The target is an ASCH domain protein from Planctomycetaceae.

Target sequence: MSVPPTDKPHPDPDQITVGIRQPWVELILQGIKTIEVRTVNTRKRGRIYLYASKKLAETPPALAAAKRHDLDVTPLPRGVVVGSVELHNTRPIRKRDATAACVPGAMLDGQYAWELRDPVRFAEPLEVLFLPYGVWFYPWRRRG

Starting minibinder: MKLKYSELTKKDIKEIEAEGEKVYKERGLKSNSTAKFIITLSDGTVLKAEVIFLVFRGIVLVFILYLILLKKN

Here is the predicted structure of the unmutated complex.
Amino acid sequence: MSVPPTDKPHPDPDQITVGIRQPWVELILQGIKTIEVRTVNTRKRGRIYLYASKKLAETPPALAAAKRHDLDVTPLPRGVVVGSVELHNTRPIRKRDATAACVPGAMLDGQYAWELRDPVRFAEPLEVLFLPYGVWFYPWRRRG
Amino acid sequence: MKLKYSELTKKDIKEIEAEGEKVYKERGLKSNSTAKFIITLSDGTVLKAEVIFLVFRGIVLVFILYLILLKKN
Repeated sequence: MSVPPTDKPHPDPDQITVGIRQPWVELILQGIKTIEVRTVNTRKRGRIYLYASKKLAETPPALAAAKRHDLDVTPLPRGVVVGSVELHNTRPIRKRDATAACVPGAMLDGQYAWELRDPVRFAEPLEVLFLPYGVWFYPWRRRG
Repeated sequence: MKLKYSELTKKDIKEIEAEGEKVYKERGLKSNSTAKFIITLSDGTVLKAEVIFLVFRGIVLVFILYLILLKKN
């Protein structure tokens, strides 16, 4: 893993972070999932950190996505910040986004596509000080 | 021989999903249950499939979990 020292991922109190359950975050890091599906839109843009939630996604679409992409979910990191990704656009989601979202088109209507690019897997996952309290959170900044 | 999802065409996937929905109805299955069945694709390929079901907005969705190639044609 070749990350320049001055660009090394680190616990930054100002770093906006989103919590996502495995296997979804792994699919993002592998570049397979380029659309995150959310019920809410956002105006946030730029590099965001990816917190792998402590709880796995064990719904039928998550199980199928793991099998489709030959993922062993057991060893995947959880409860830590595992990487970053560029959030470069958001829009209403379309059924045609199913492949990029890794979710069947029939389940997408009425939601938003958060378009992602340039995923970076951290060589060392980062432990957090604070757990998610909403869609967005700051893992290294005390709330309030 | 375990078959990867990526080795299927969109047509193959639709055929497997359609058979899964038929199995769901014929066997009186419930949402979040699994089923195994054998299917012969239109090209003659025979597969053993395992699927999981989810009823979403009144529609039976079929998710492929596992495929074994039994006969390639």

All structures and binding effects here are computed by a model, not measured.

The first candidate carries F56I, on the binder's second strand, where Phe56 rests against the target's Met107. It is predicted to bind far worse than the start, and the model cannot place it reliably. A shorter, β-branched side chain probably covers the methionine less well than a flat ring.

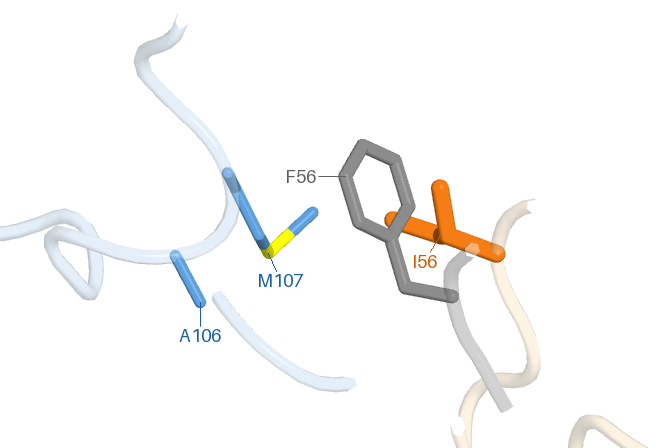
F56I beside target Ala106 and Met107, with the old side chain gray, the new one orange and target residues blue. In every panel, a dashed line is a polar contact in that particular model; the text counts only contacts that most of the models share.

L61P changes a third-strand leucine that also touches target Met107. This mutation is expected to hurt. The binder shifts, putting the proline against target Pro104 and Ala106. Salt bridges form to target Lys67 and Asp70, but binder Ile52 and Phe63 leave target Pro60. Proline lacks a backbone NH and may distort the strand.

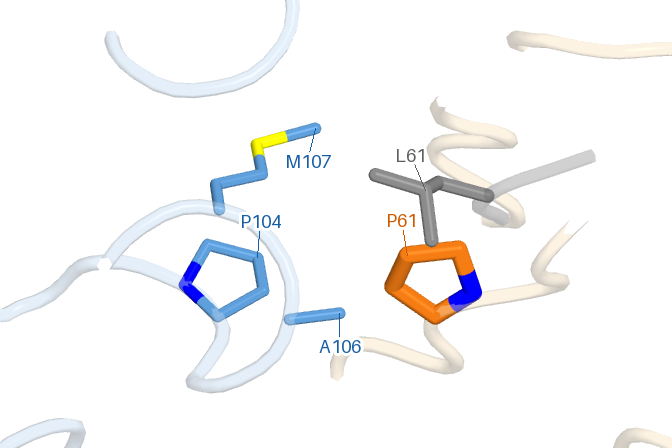
L61P with target Pro104, Ala106 and Met107.

R57N replaces a loop arginine that forms a salt bridge with target Asp109. The candidate is predicted to bind much more weakly and has no dependable binding geometry. Asparagine is neutral and likely too short to reach the aspartate.

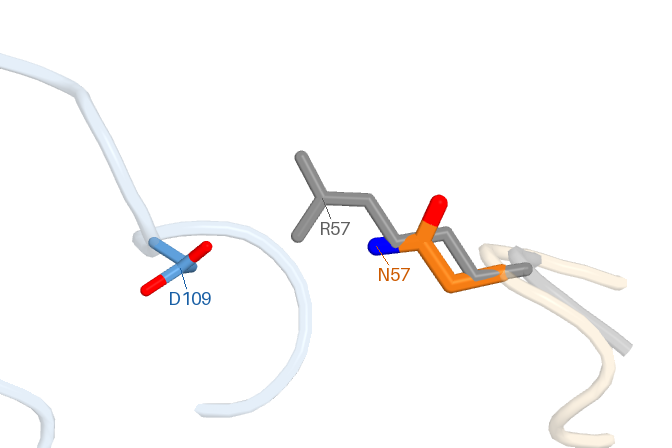
R57N near target Asp109.

Next, F56I and L61F together move the aromatic ring between two binder positions that contact target Met107. Predicted binding is far worse, with no reliable placement. A ring at 61 apparently cannot replace the one at 56.

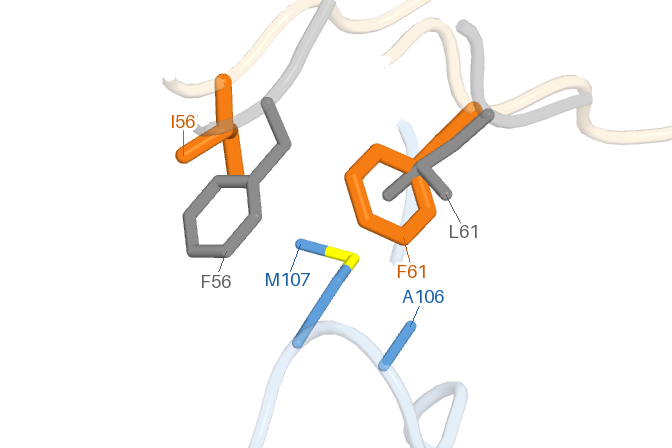
L61F and F56I beside target Ala106 and Met107.

I59K alters a third-strand residue with no lasting target contact. It is expected to help, and this becomes the best design so far. Lys59 makes no steady contact either, but binder Arg57 gains a hydrogen bond to the backbone of target Asp109, and binder Leu61 reaches target Ala106. The effect looks indirect, perhaps through the neighboring loop.

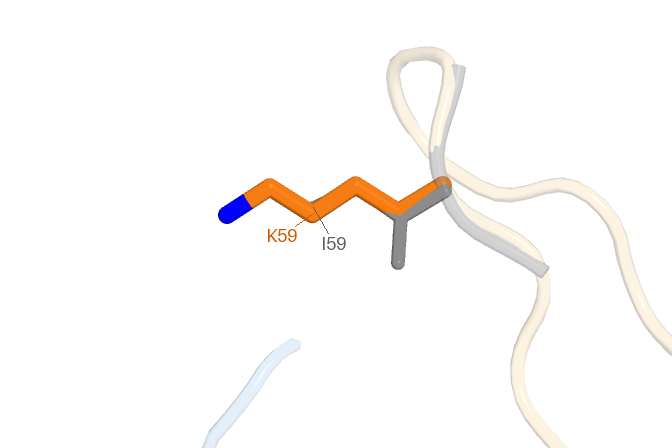
I59K, with no target residue close enough to draw.

With Lys59 carried forward, F63E and L65R change two third-strand residues. Binder Phe63 lies against target Pro60, Pro61, Ala64 and Pro104, and binder Leu65 against target Leu63. The pair is expected to hurt badly, and the model finds no convincing complex. Burying charges on this nonpolar surface is probably costly, though the two effects cannot be separated.

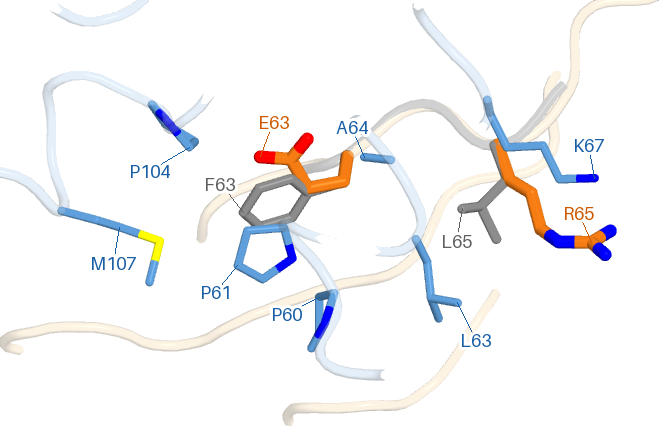
F63E and L65R laid onto the earlier design's pose, near target Pro60, Pro61, Leu63, Ala64 and Pro104.

F63W enlarges the ring that sits on that same proline-rich patch. This candidate is predicted to bind far more weakly. The binder moves, and the tryptophan meets target Ala64, Arg68, Val103 and Pro104. Binder Ile52 loses target Pro60, and binder Arg57 loses its hydrogen bond. The indole seems too large for the original arrangement.

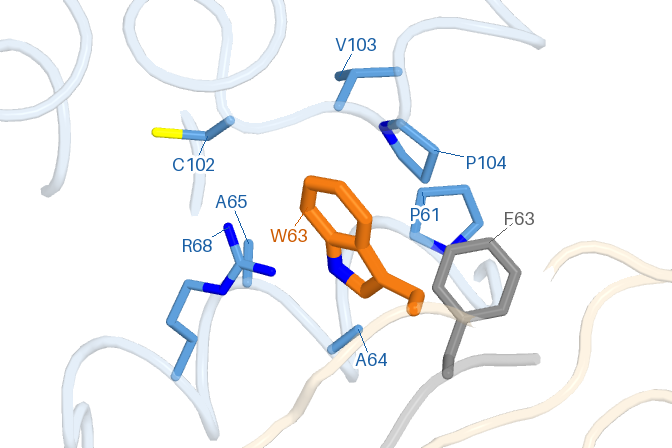
F63W among target residues including Pro61, Ala64, Arg68, Val103 and Pro104.

Y5F removes the hydroxyl from a loop tyrosine lying against target Arg68, while L54I reshapes a second-strand leucine touching target Pro60 and Met107. Together they are predicted to make binding much worse. No trustworthy complex emerges, so contacts cannot show whether the missing hydroxyl or the new branching matters more.

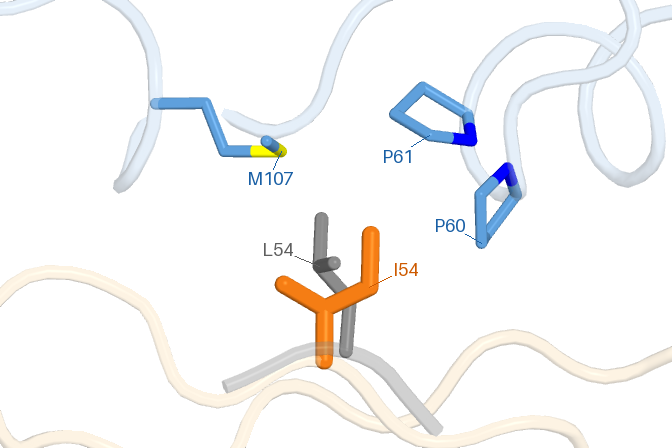
L54I with target Pro60, Pro61 and Met107.

F63I and L65I put β-branched residues at the positions covering the target's proline patch and Leu63. The candidate is predicted to bind far worse. Binder Ile63 keeps the prolines but not target Ala64, and binder Ile65 moves to target Ala64 and Lys67. New polar contacts form with target Lys67 and Arg68, while binder Arg57 loses its hydrogen bond. The gains may not offset a poorer nonpolar fit.

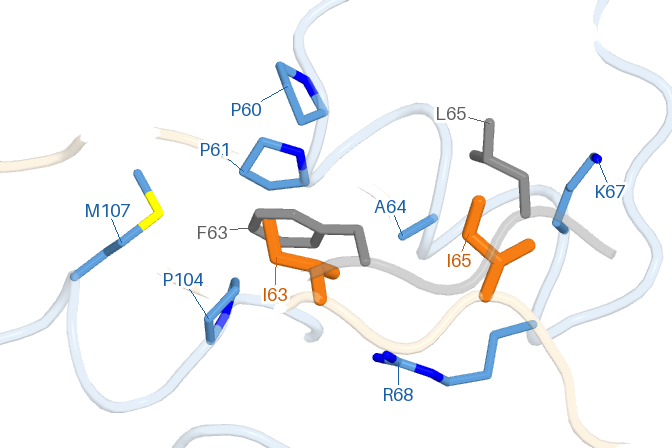
F63I and L65I near target Pro60, Pro61, Ala64, Lys67 and Pro104.

S6D changes a loop serine with no stable contact, and L54M replaces the leucine on target Pro60 and Met107. This candidate is predicted to bind more tightly, and both mutations are kept. Binder Asp6 forms a salt bridge with target Arg68, and binder Met54 adds target Pro61 to its contacts. Binder Lys4 also pairs with target Asp70, and binder Phe63 reaches target Met107. Both charge pairing and methionine's flexible reach could contribute.

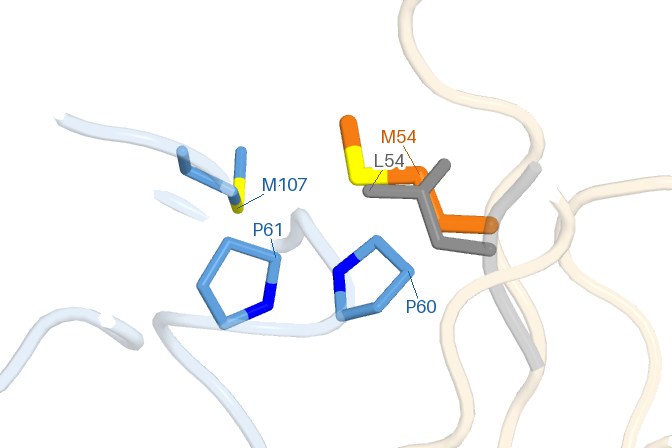
L54M against target Pro60, Pro61 and Met107.

D12Q, in the first helix, and Y66D, in the third strand, change residues that have no persistent contact with the target. The pair is expected to help and joins the best design so far. Neither new residue makes a steady contact, so the interface does not explain the gain.

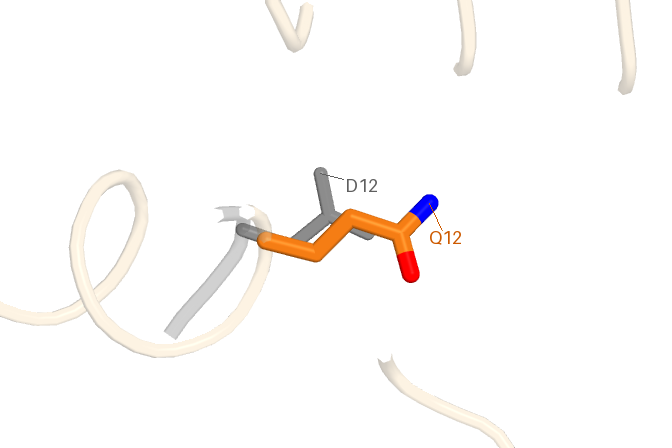
D12Q, with no target residue within drawing distance.

I52K replaces a second-strand isoleucine resting on target Pro60. It is expected to hurt severely. The lysine still touches Pro60 and adds target Leu63, but both are nonpolar, so its charge may lose water without gaining a partner.

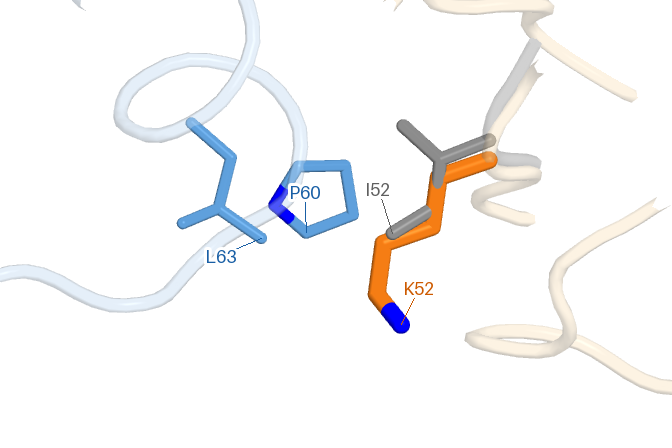
I52K beside target Pro60 and Leu63.

Y5E and R57N change the tyrosine on target Arg68 and the arginine bonded to the backbone of target Asp109. The candidate is predicted to bind more weakly. Binder Glu5 forms a salt bridge with Arg68, but binder Asp6 loses its own, and Asn57 holds no target residue. The design seems to trade one bridge for another while giving up a hydrogen bond.

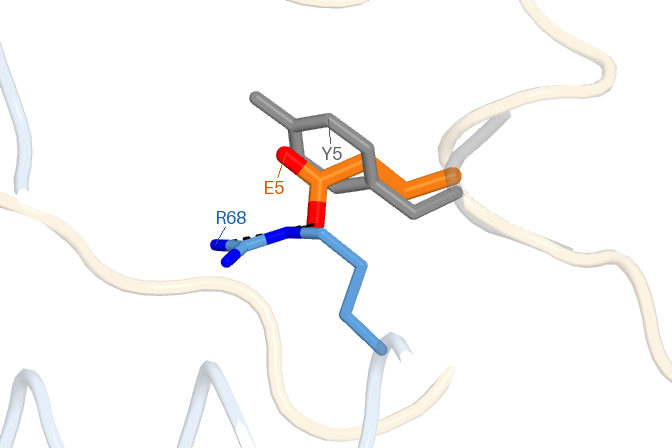
Y5E next to target Arg68.

N32G removes a first-strand side chain that only grazes target Pro60, and F63L replaces the ring on the proline patch. Predicted binding is about the same, so neither is kept. Gly32 makes no steady contact. Binder Leu63 retains target Pro60, Pro61, Ala64 and Pro104 but loses Met107, while binder Phe56 gains target Ala106. This suggests that position 63 need not be aromatic.

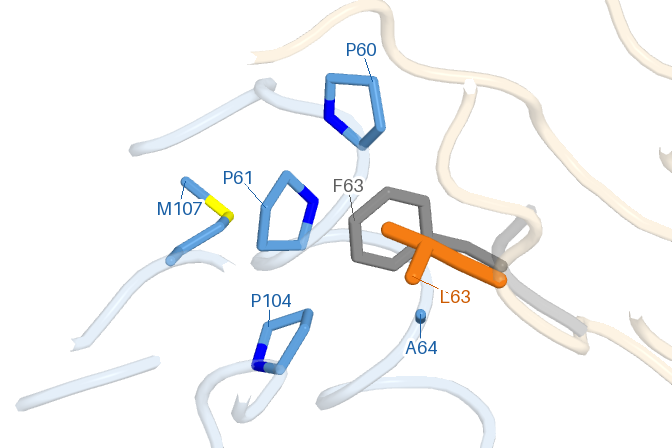
F63L with target Pro60, Pro61, Ala64, Pro104 and Met107.

K4Y replaces a loop lysine that now just brushes target Asp70, and F63Y adds a hydroxyl to the ring on the proline patch. This candidate is predicted to bind much worse, and its placement is uncertain. A buried hydroxyl is a plausible cause, although K4Y may contribute.

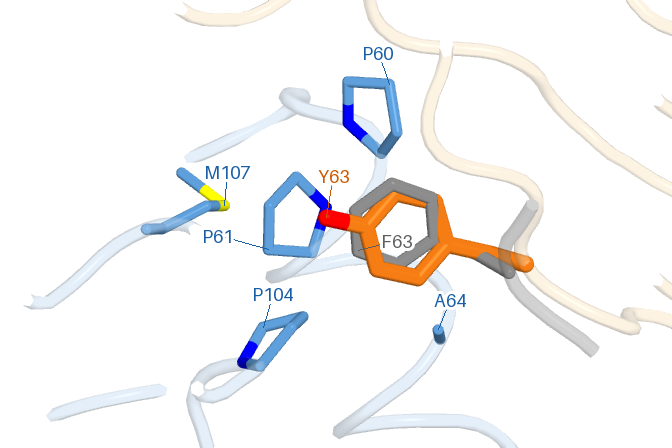
F63Y near target Pro60, Pro61, Ala64, Pro104 and Met107.

N32G, at the fringe of target Pro60, returns with F56Y, which modifies the ring on target Met107. The pair is expected to make little difference and is not carried forward. Gly32 again has no stable contact, while binder Tyr56 stays against Met107 and hydrogen bonds to its backbone. Keeping the ring probably matters more than the added bond.

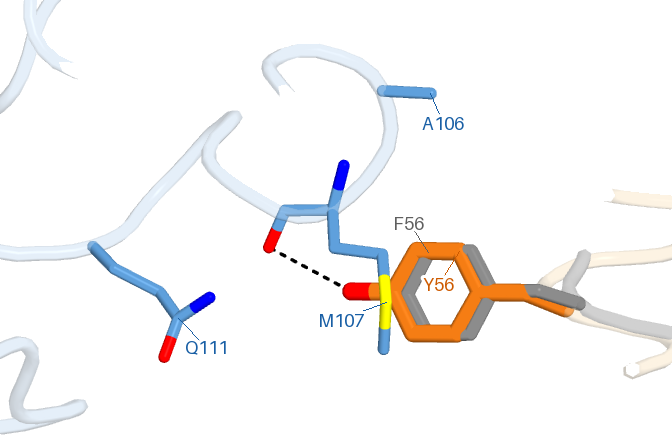
F56Y beside target Ala106, Met107 and Gln111.

Y5F and F63T change the rings on target Arg68 and the proline patch, respectively. The result is predicted to bind far more weakly. Binder Phe5 stays on Arg68, but binder Thr63 touches only target Ala64. Binder Asp6 loses its salt bridge, and binder Leu65 leaves target Leu63. Threonine is likely too small and polar, though Y5F may share the blame.

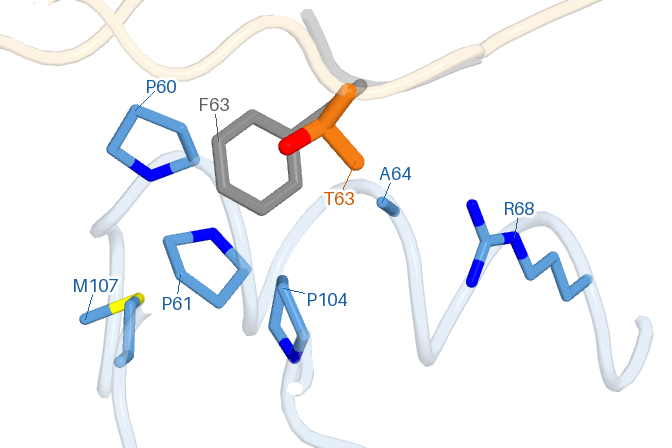
F63T with target Pro60, Pro61, Ala64, Arg68, Pro104 and Met107.

D6S and M54L restore two starting residues, replacing the aspartate paired with target Arg68 and the methionine on target Pro60, Pro61 and Met107. The reversal is expected to hurt. The salt bridge and the Pro61 contact disappear, and a new hydrogen bond from binder Tyr5 to Arg68 apparently does not compensate.

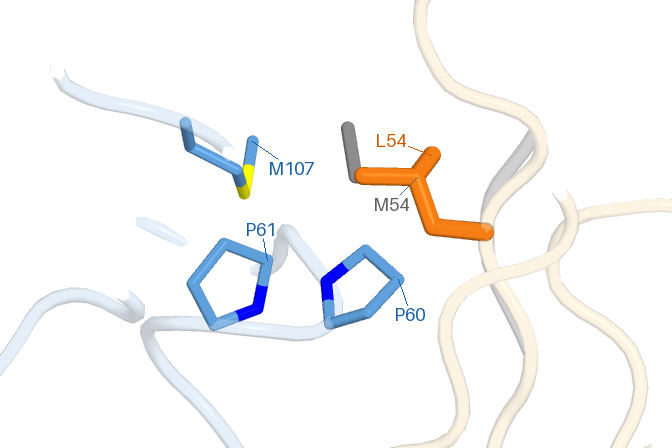
M54L against target Pro60, Pro61 and Met107.

The best design overall carries S6D, D12Q, L54M, I59K and Y66D. It is predicted to bind far better than the start, with a confidently modelled interface.

Final sequence: MKLKYDELTKKQIKEIEAEGEKVYKERGLKSNSTAKFIITLSDGTVLKAEVIFMVFRGKVLVFILDLILLKKN

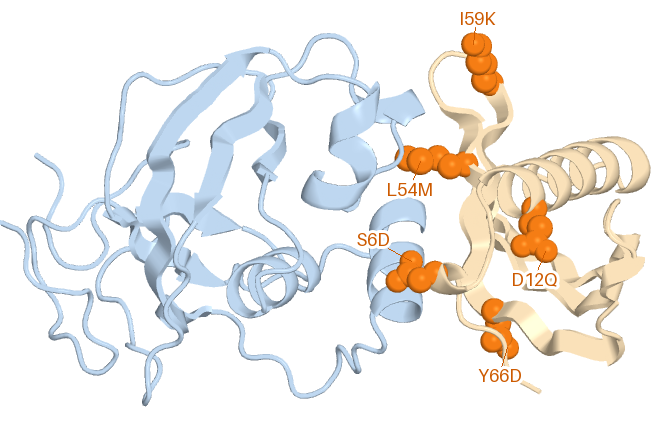
The final complex, with the target pale blue, the binder pale orange and side chains that differ from the start as orange spheres.

The predictions favor a nonpolar strand surface fitted over the target's Pro60, Pro61, Leu63, Ala64, Pro104, Ala106 and Met107. On the binder, that means phenylalanine or possibly leucine at 63, an aromatic ring at 56, isoleucine at 52, and leucines at 61 and 65. Methionine at 54 is favored together with aspartate at 6, which joins Tyr5 at target Arg68, and arginine at 57 is favored for reaching target Asp109. Lys59 and the Gln12/Asp66 pair are expected to help without steady contacts of their own.

The predictions disfavor charge on the nonpolar patch, proline at binder position 61, isoleucine at 56, asparagine at 57 and tryptophan at 63. Polar or β-branched residues at 63 also look unfavorable, though they appear only alongside other mutations. Extra salt bridges or hydrogen bonds are not expected to make up for disturbed packing at the center of the interface.